User: The target is a zinc/iron-chelating domain-containing protein.

Target sequence: MENNYCFKCGACCNKIAVDFSKRIIYRDGIQTLTKEFEAMLIPVEKREDITFCSCKFLKNKLCINPDKPQECTNYPSSPFAFLPEGCGYYGLIFAKRENFMQKIRKMEEEIIHYEALMNSCSKDEAKQYAKIIEKHKSFINKYSHFF

Starting minibinder: MKIEDVKNATEEDKKEFEKMQKSLDDFKSDMKEYFEDVLDILLKDESESHKHYFKSMIEEQEKLFEEFKENKLDEFLEKIKN

This is the structural model for those sequences.
């Protein structure tokens, strides 16, 4: 039997933390909520500014979506991904080189995103984006080959 | 299990264990700092309950990494024990 890190526990699709006003998903680090991904969500519980959602394609702890978006096929890719207890990626997310390289590439994409935002924002916002970019670059420089 | 519990550990083994432990501890510290620094900027204007949620998420990630670290160190110790 081939190795499979996903134990098919269903937890990462059952309680997805979303800030609808800021259009942010907090499942795989901090991700933008697209309209396509939003259409899959069923609100379950709201705590302050966060709504916890389940995915409409989650059936019997399995994803039945034949056309999984990249947010689902790439999960978990962030070093800060939510990993529920019992998840097969628990403890392995930092050991599997391919998953860590996906996280580094995601951080590189975020740098490009923030650089673009600096072209059309206030001076104070540009300083904040520059700090985020510096933190991304510093971590990437130090740890891109760690695993 | 600790490096002191491995009676046949050479000085080279002890140096490698310490280097491995430091490397993993440095990663944990830098990962926490990176997460906190980035989130402090992104969540600057958010409610205290929103900030608390992310603080507890950082703490959970530290726990996950600590378990990973201890497992890696134990793997090394079992290898030199045999």
């Amino acid at each position: 039997m081939e190795n499979n890190y996903c134990f098919k526990c269903g937890a990462c699709c059952n309680k997805i933390a979303v800030d609808f006003s800021k259009r942010i998903i907090y499942r795989d680090g901090i991700q933008t909520l697209t309209k396509e991904f939003e259409a899959m969500l069923i609100p379950v519980e709201k705590r302050e500014d966060i709504t916890f959602c389940s995915c409409k394609f989650l059936k019997n702890k399995l994803c039945i979506n034949p056309d999984k978006p990249q947010e689902c096929t790439n999960y978990p890719s962030s070093p800060f991904a939510f990993l529920p207890e019992g998840c097969g990626y628990y403890g392995l997310i930092f050991a599997k080189r391919e998953n860590f390289m996906q996280k580094i590439r995601k951080m590189e994409e975020e740098i490009i995103h923030y650089e673009a935002l600096m072209n059309s924002c206030s001076k104070d916002e540009a300083k904040q984006y520059a700090k985020i970019i510096e933190k991304h670059k510093s971590f990437i420089n130090k740890y891109s080959h760690f695993f | 299990m600790k490096i002191e519990d491995v009676k046949n550990a050479t000085e080279e083994d002890k140096k490698e264990f310490e280097k491995m432990q430091k490397s993993l501890d440095d990663f944990k510290s830098d990962m926490k700092e990176y997460f906190e620094d980035v989130l402090d900027i992104l969540l600057k204007d958010e409610s205290e309950s929103h900030k608390h949620y992310f603080k507890s998420m950082i703490e959970e990630q530290e726990k996950l990494f600590e378990e990973f670290k201890e497992n890696k160190l134990d793997e090394f110790l079992e290898k030199i024990k045999n």

None of these binders has been made or tested, so all structures and binding effects are predictions.

The first design swaps F to D at position 27 and S to H at position 47. In the binder's first helix, F27 nestles among target F94, F100, F139, Y143, F146 and F147, while loop residue S47 grazes target E48 and D49. What happens?

Expert: Predicted binding is far weaker, with no reliable placement on the target. A charge in that aromatic cluster is probably costly, though the two swaps are not separated. The starting binder remains the template, the design on which new swaps are made.

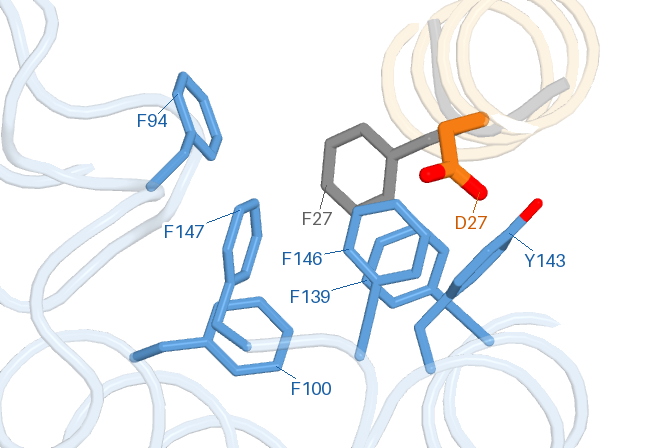
F to D at position 27, overlaid on the template's pose, with the old side chain gray, the new one orange and target residues, including F100, F139 and F146, blue. Throughout, dashed lines are the polar contacts of just the one model drawn; some don't hold up in repeat predictions, and the text doesn't count them.

User: What about D to W at position 30 with E to F at position 60? D30 forms a salt bridge with target K142 and a hydrogen bond to target Y143. E60, in the second helix, has no steady partner.

Expert: The calculation strongly disfavors the pair and leaves its position uncertain. Tryptophan cannot keep the salt bridge, which may account for part of the loss.

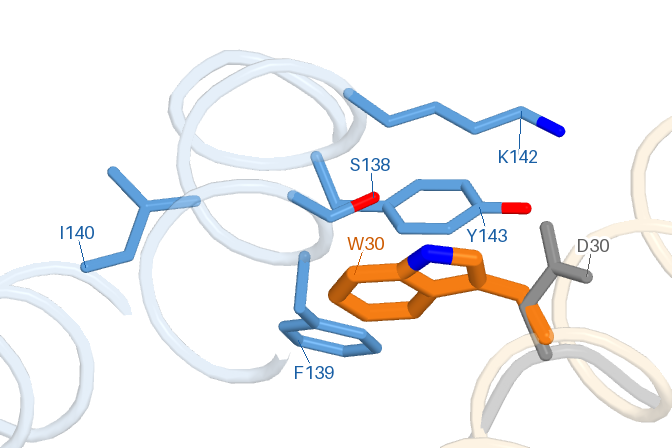
D to W at position 30, overlaid on the template's pose near target K142 and Y143.

User: How does F to A at position 35 fare? This first-helix residue rests against target F80.

Expert: Predicted affinity is about the same, and the template keeps F35. Alanine still reaches target F80, so the ring seems dispensable here.

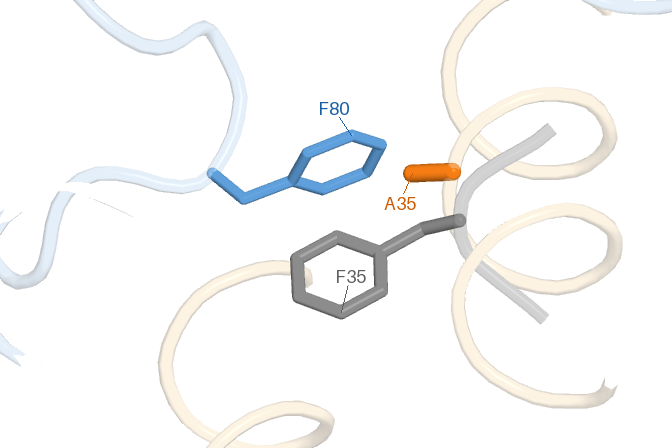
F to A at position 35, beside target F80.

User: Take V to N at position 38 and Q to Y at position 61. In the first helix, V38 touches target K135 and H136. In the second, Q61 hydrogen-bonds to the backbone of target A81.

Expert: This design underperforms in silico and has no dependable pose. Either the added polarity at 38 or the bulk at 61 could be responsible.

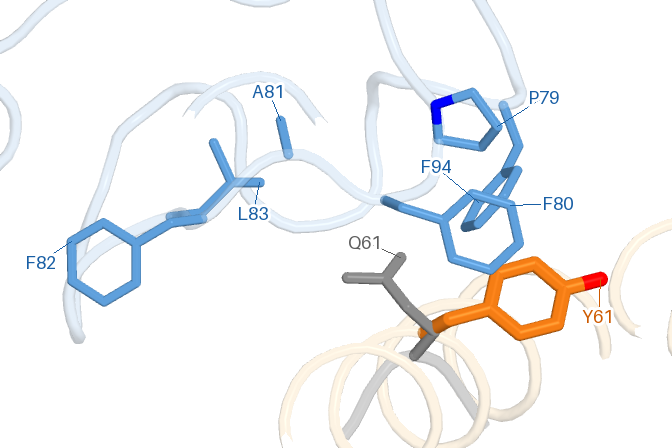
Q to Y at position 61, near target A81, F82 and L83.

User: And F to N at position 27 alone, where phenylalanine meets the target's aromatic cluster?

Expert: Predicted affinity is much lower, and no clear binding mode emerges. Asparagine is neutral, so losing the large hydrophobic ring appears damaging even without adding a charge.

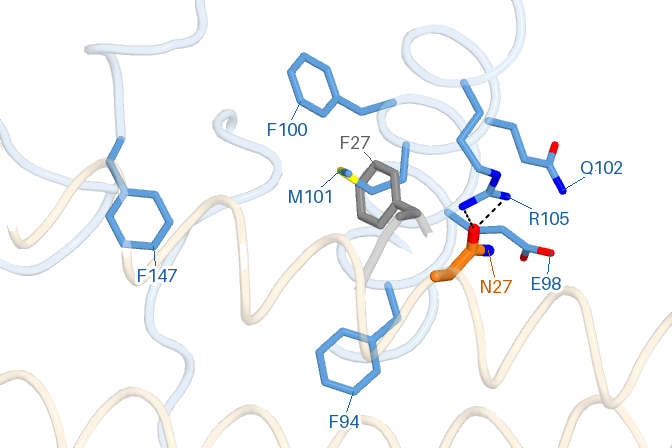
F to N at position 27, with target F94, F100 and F147.

User: What does D to I at position 30 do? The aspartate pairs with target K142 and Y143.

Expert: It makes predicted binding much weaker, with no settled pose. Isoleucine offers neither the charge nor the hydrogen-bond acceptor of aspartate, suggesting that those polar links matter.

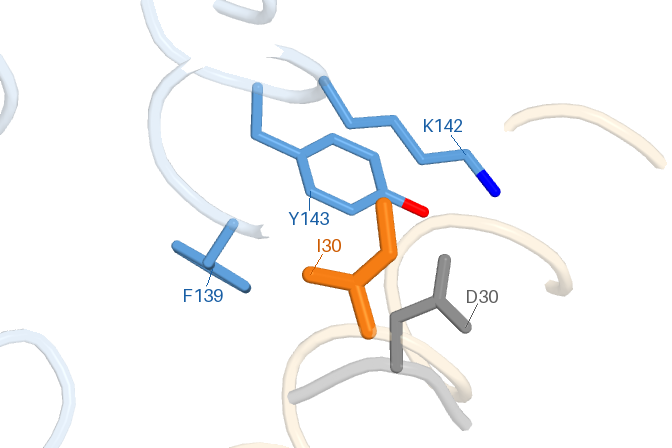
D to I at position 30, overlaid on the template's pose by target F139, K142 and Y143.

User: Consider I to D at position 41. Late in the first helix, I41 lies against target Q128, K131 and I132.

Expert: The swap is heavily disfavored by the calculation, which cannot place the binder reliably. Despite the nearby lysine, this spot probably needs nonpolar packing against target I132 and the carbon stems of its neighbors.

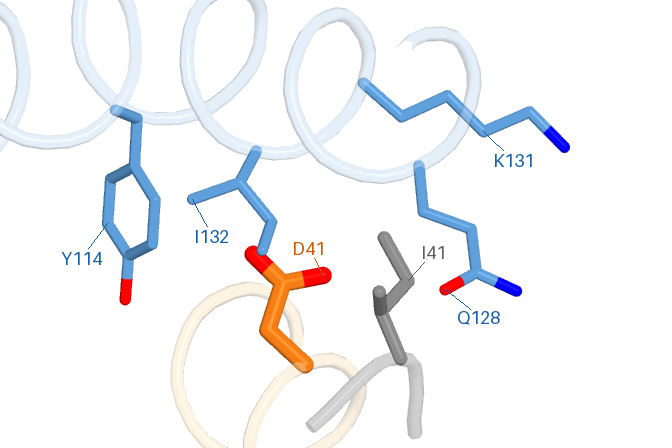
I to D at position 41, overlaid on the template's pose near target Q128, K131 and I132.

User: Suppose D to I at position 30 comes with M to L at position 31. D30 engages target K142 and Y143, and M31 touches target F94.

Expert: Predicted affinity is far lower, and the pose is unresolved. The swap at 30 causes a large loss by itself, so this says little about leucine.

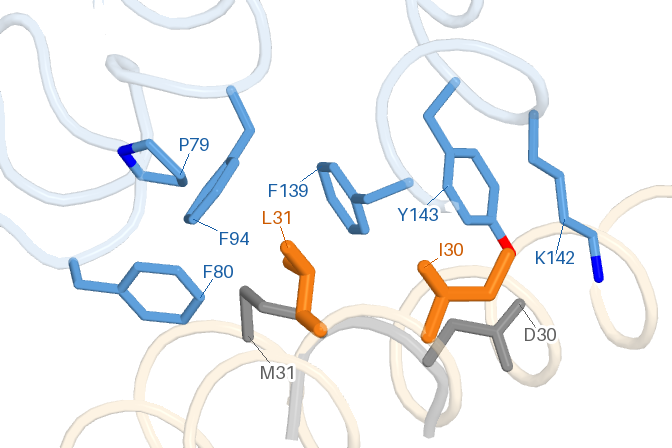
D to I at position 30 and M to L at position 31, overlaid on the template's pose near target F94, K142 and Y143.

User: How about F to S at position 27 with F to I at position 68? F27 sits in the target's aromatic cluster, and second-helix F68 contacts target A95 and F147.

Expert: The design underperforms badly in silico, without a trustworthy pose. That fits the other losses of F27, although the swap at 68 may contribute.

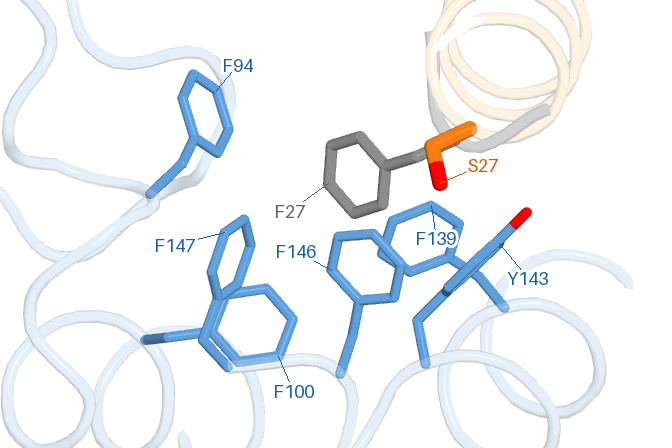
F to S at position 27, overlaid on the template's pose among target F100, F139 and F147.

User: What follows from S to A at position 49? Early in the second helix, S49 touches and hydrogen-bonds to target E48.

Expert: Predicted binding is essentially unchanged, so the template keeps serine. Alanine holds the contact without the hydrogen bond, which therefore seems to add little.

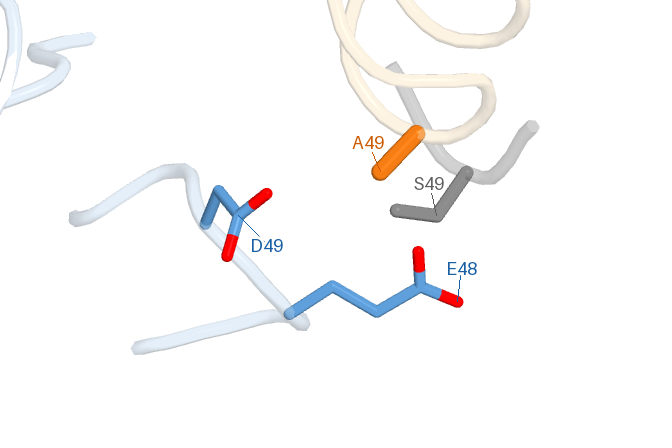
S to A at position 49, beside target E48 and D49.

User: And S to V at position 23 with K to I at position 44? First-helix S23 just brushes target F146, as loop residue K44 does target Q128.

Expert: Together they give far weaker predicted binding and an uncertain placement. Such light contacts do not explain the loss.

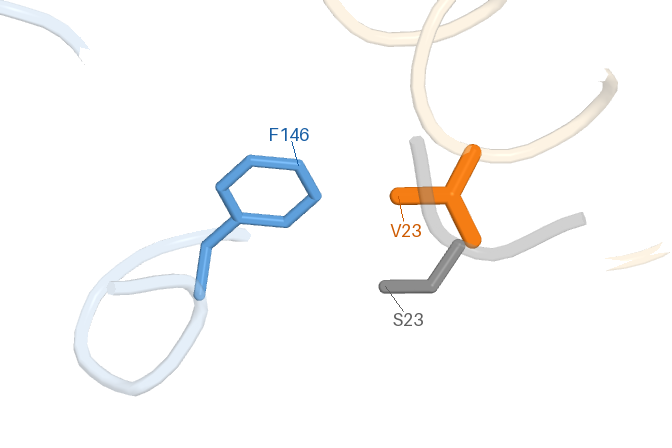
S to V at position 23, beside target F146.

User: Another design combines S to I at position 23 and D to E at position 26. S23 skims target F146, and D26 shares a backbone hydrogen bond with target Y143. How does it compare?

Expert: Its predicted affinity is lower, with no reliable pose. Both designs with a beta-branched residue at 23 lose ground, perhaps because such residues suit helices imperfectly, but neither isolates that swap.

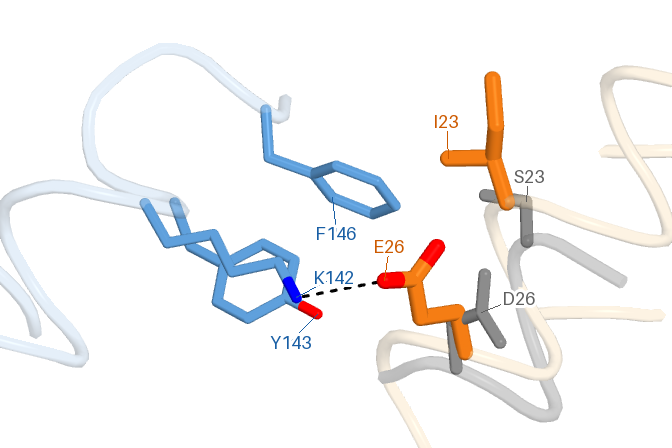
S to I at position 23 and D to E at position 26, near target K142, Y143 and F146.

User: What about L to P at position 24, where leucine leans on target F146?

Expert: Proline is disfavored by the calculation, and the binder's position is unclear. Lacking a backbone amide hydrogen, it probably disturbs the first helix. The template is still the starting binder.

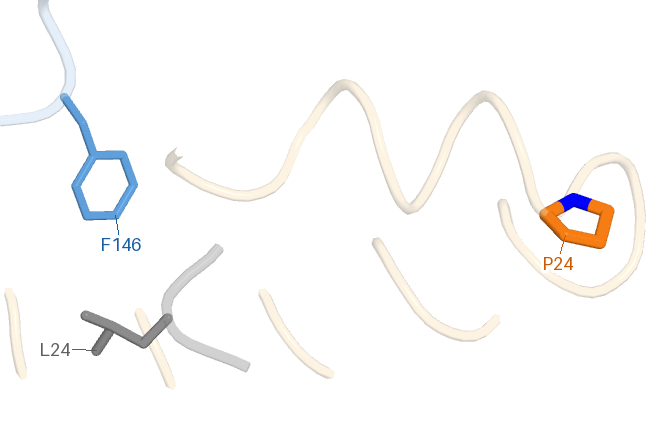
L to P at position 24, overlaid on the template's pose beside target F146.

User: How does H to V at position 50 fare? This second-helix histidine contacts target D49 and I50.

Expert: Predicted binding is stronger, and this design becomes the template. V50 touches target R47. Binder F35 and V38 both gain contact with target I30, and F35 also with target F82. Meanwhile, binder F27 and M31 lose target F94, and V38 loses target H136. A smaller, nonpolar side chain may let the helices settle more comfortably.

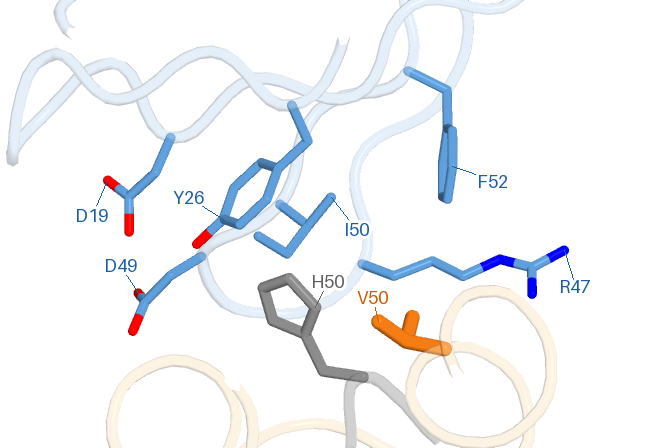
H to V at position 50, near target R47, D49 and I50.

User: In this template, M31 rests on target P79 and F80. What does M to F at position 31 do?

Expert: It performs about equally in silico, so methionine stays. The ring meets target F139 instead. Binder L42 and L43 lose contact with target Y26 and I50, respectively, while binder E46 moves clear of the like-charged target E48. These changes may cancel out.

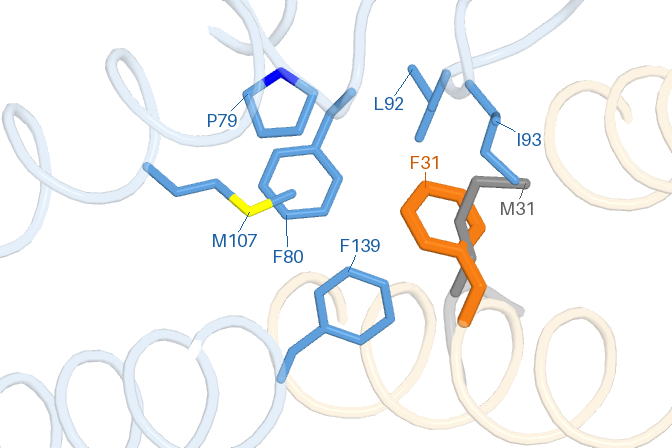
M to F at position 31, with target P79, F80 and F139.

User: Take L to K at position 42 with F to M at position 54. First-helix L42 touches target I24, Y26 and I132, and second-helix F54 touches target A17 and Y26.

Expert: The pair outperforms the template in silico, and both swaps are carried forward. The pose shifts: K42 lies against target I30 and Y114 and forms a salt bridge with target E110, while M54 meets target Y26 and F82. Among other rearrangements, binder V38 and L39 trade target I30 and Y26 for F80. Lysine plausibly combines a nonpolar stem with a useful charge, and methionine may adapt more easily than a ring, but neither can be credited alone.

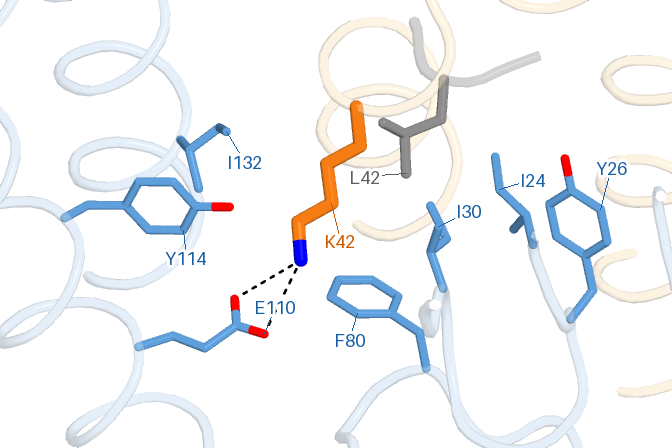
L to K at position 42, near target I30, E110 and Y114.

User: And E to K at position 67? In the current template, this second-helix glutamate sits close to target E85.

Expert: Predicted affinity is higher, and the swap joins the template. K67 forms a salt bridge with target E85, so the likely reason is that repulsion gives way to attraction.

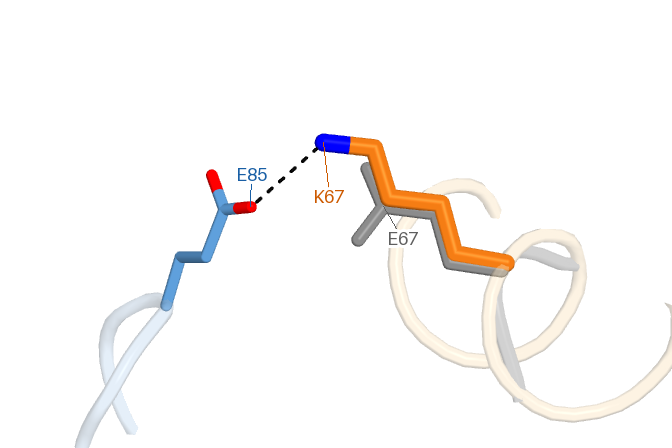
E to K at position 67, beside target E85.

User: Which design is best overall, and what does this target want from a binder?

Expert: The best combines H to V at position 50, L to K at position 42, F to M at position 54 and E to K at position 67. Its predicted binding is far stronger than the starting binder's, and its interface is modelled with confidence.

Its sequence: MKIEDVKNATEEDKKEFEKMQKSLDDFKSDMKEYFEDVLDIKLKDESESVKHYMKSMIEEQEKLFEKFKENKLDEFLEKIKN

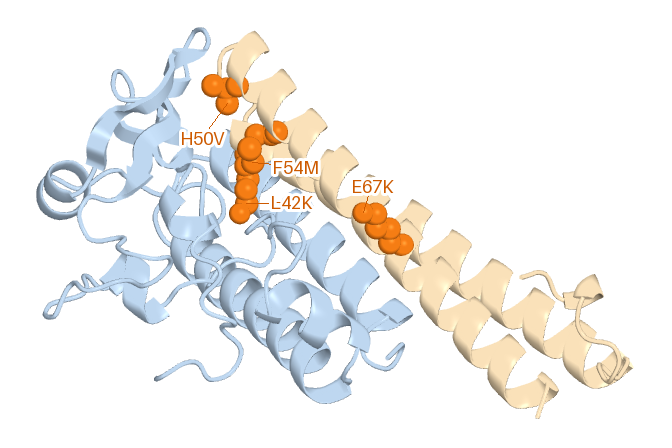
The whole final complex, with the target pale blue, the binder pale orange and side chains that differ from the start as orange spheres.

The predictions favor three anchors on the binder's first helix: a large aromatic at 27 for the target's aromatic cluster, aspartate at 30 for target K142 and Y143, and a hydrophobic side chain at 41 against target I132. Binder Y34 also packs broadly, though no swap probes it.

They also favor valine at 50, which ends up against target Y26 and I50, and a positive charge at 67 facing target E85. Lysine at 42, reaching target E110, and methionine at 54, on target Y26 and F82, are favored as a pair.

Alanine at 35 or 49 and phenylalanine at 31 make little computed difference. The predictions argue against small polar residues at 27, hydrophobic replacements at 30, aspartate at 41 and proline at 24.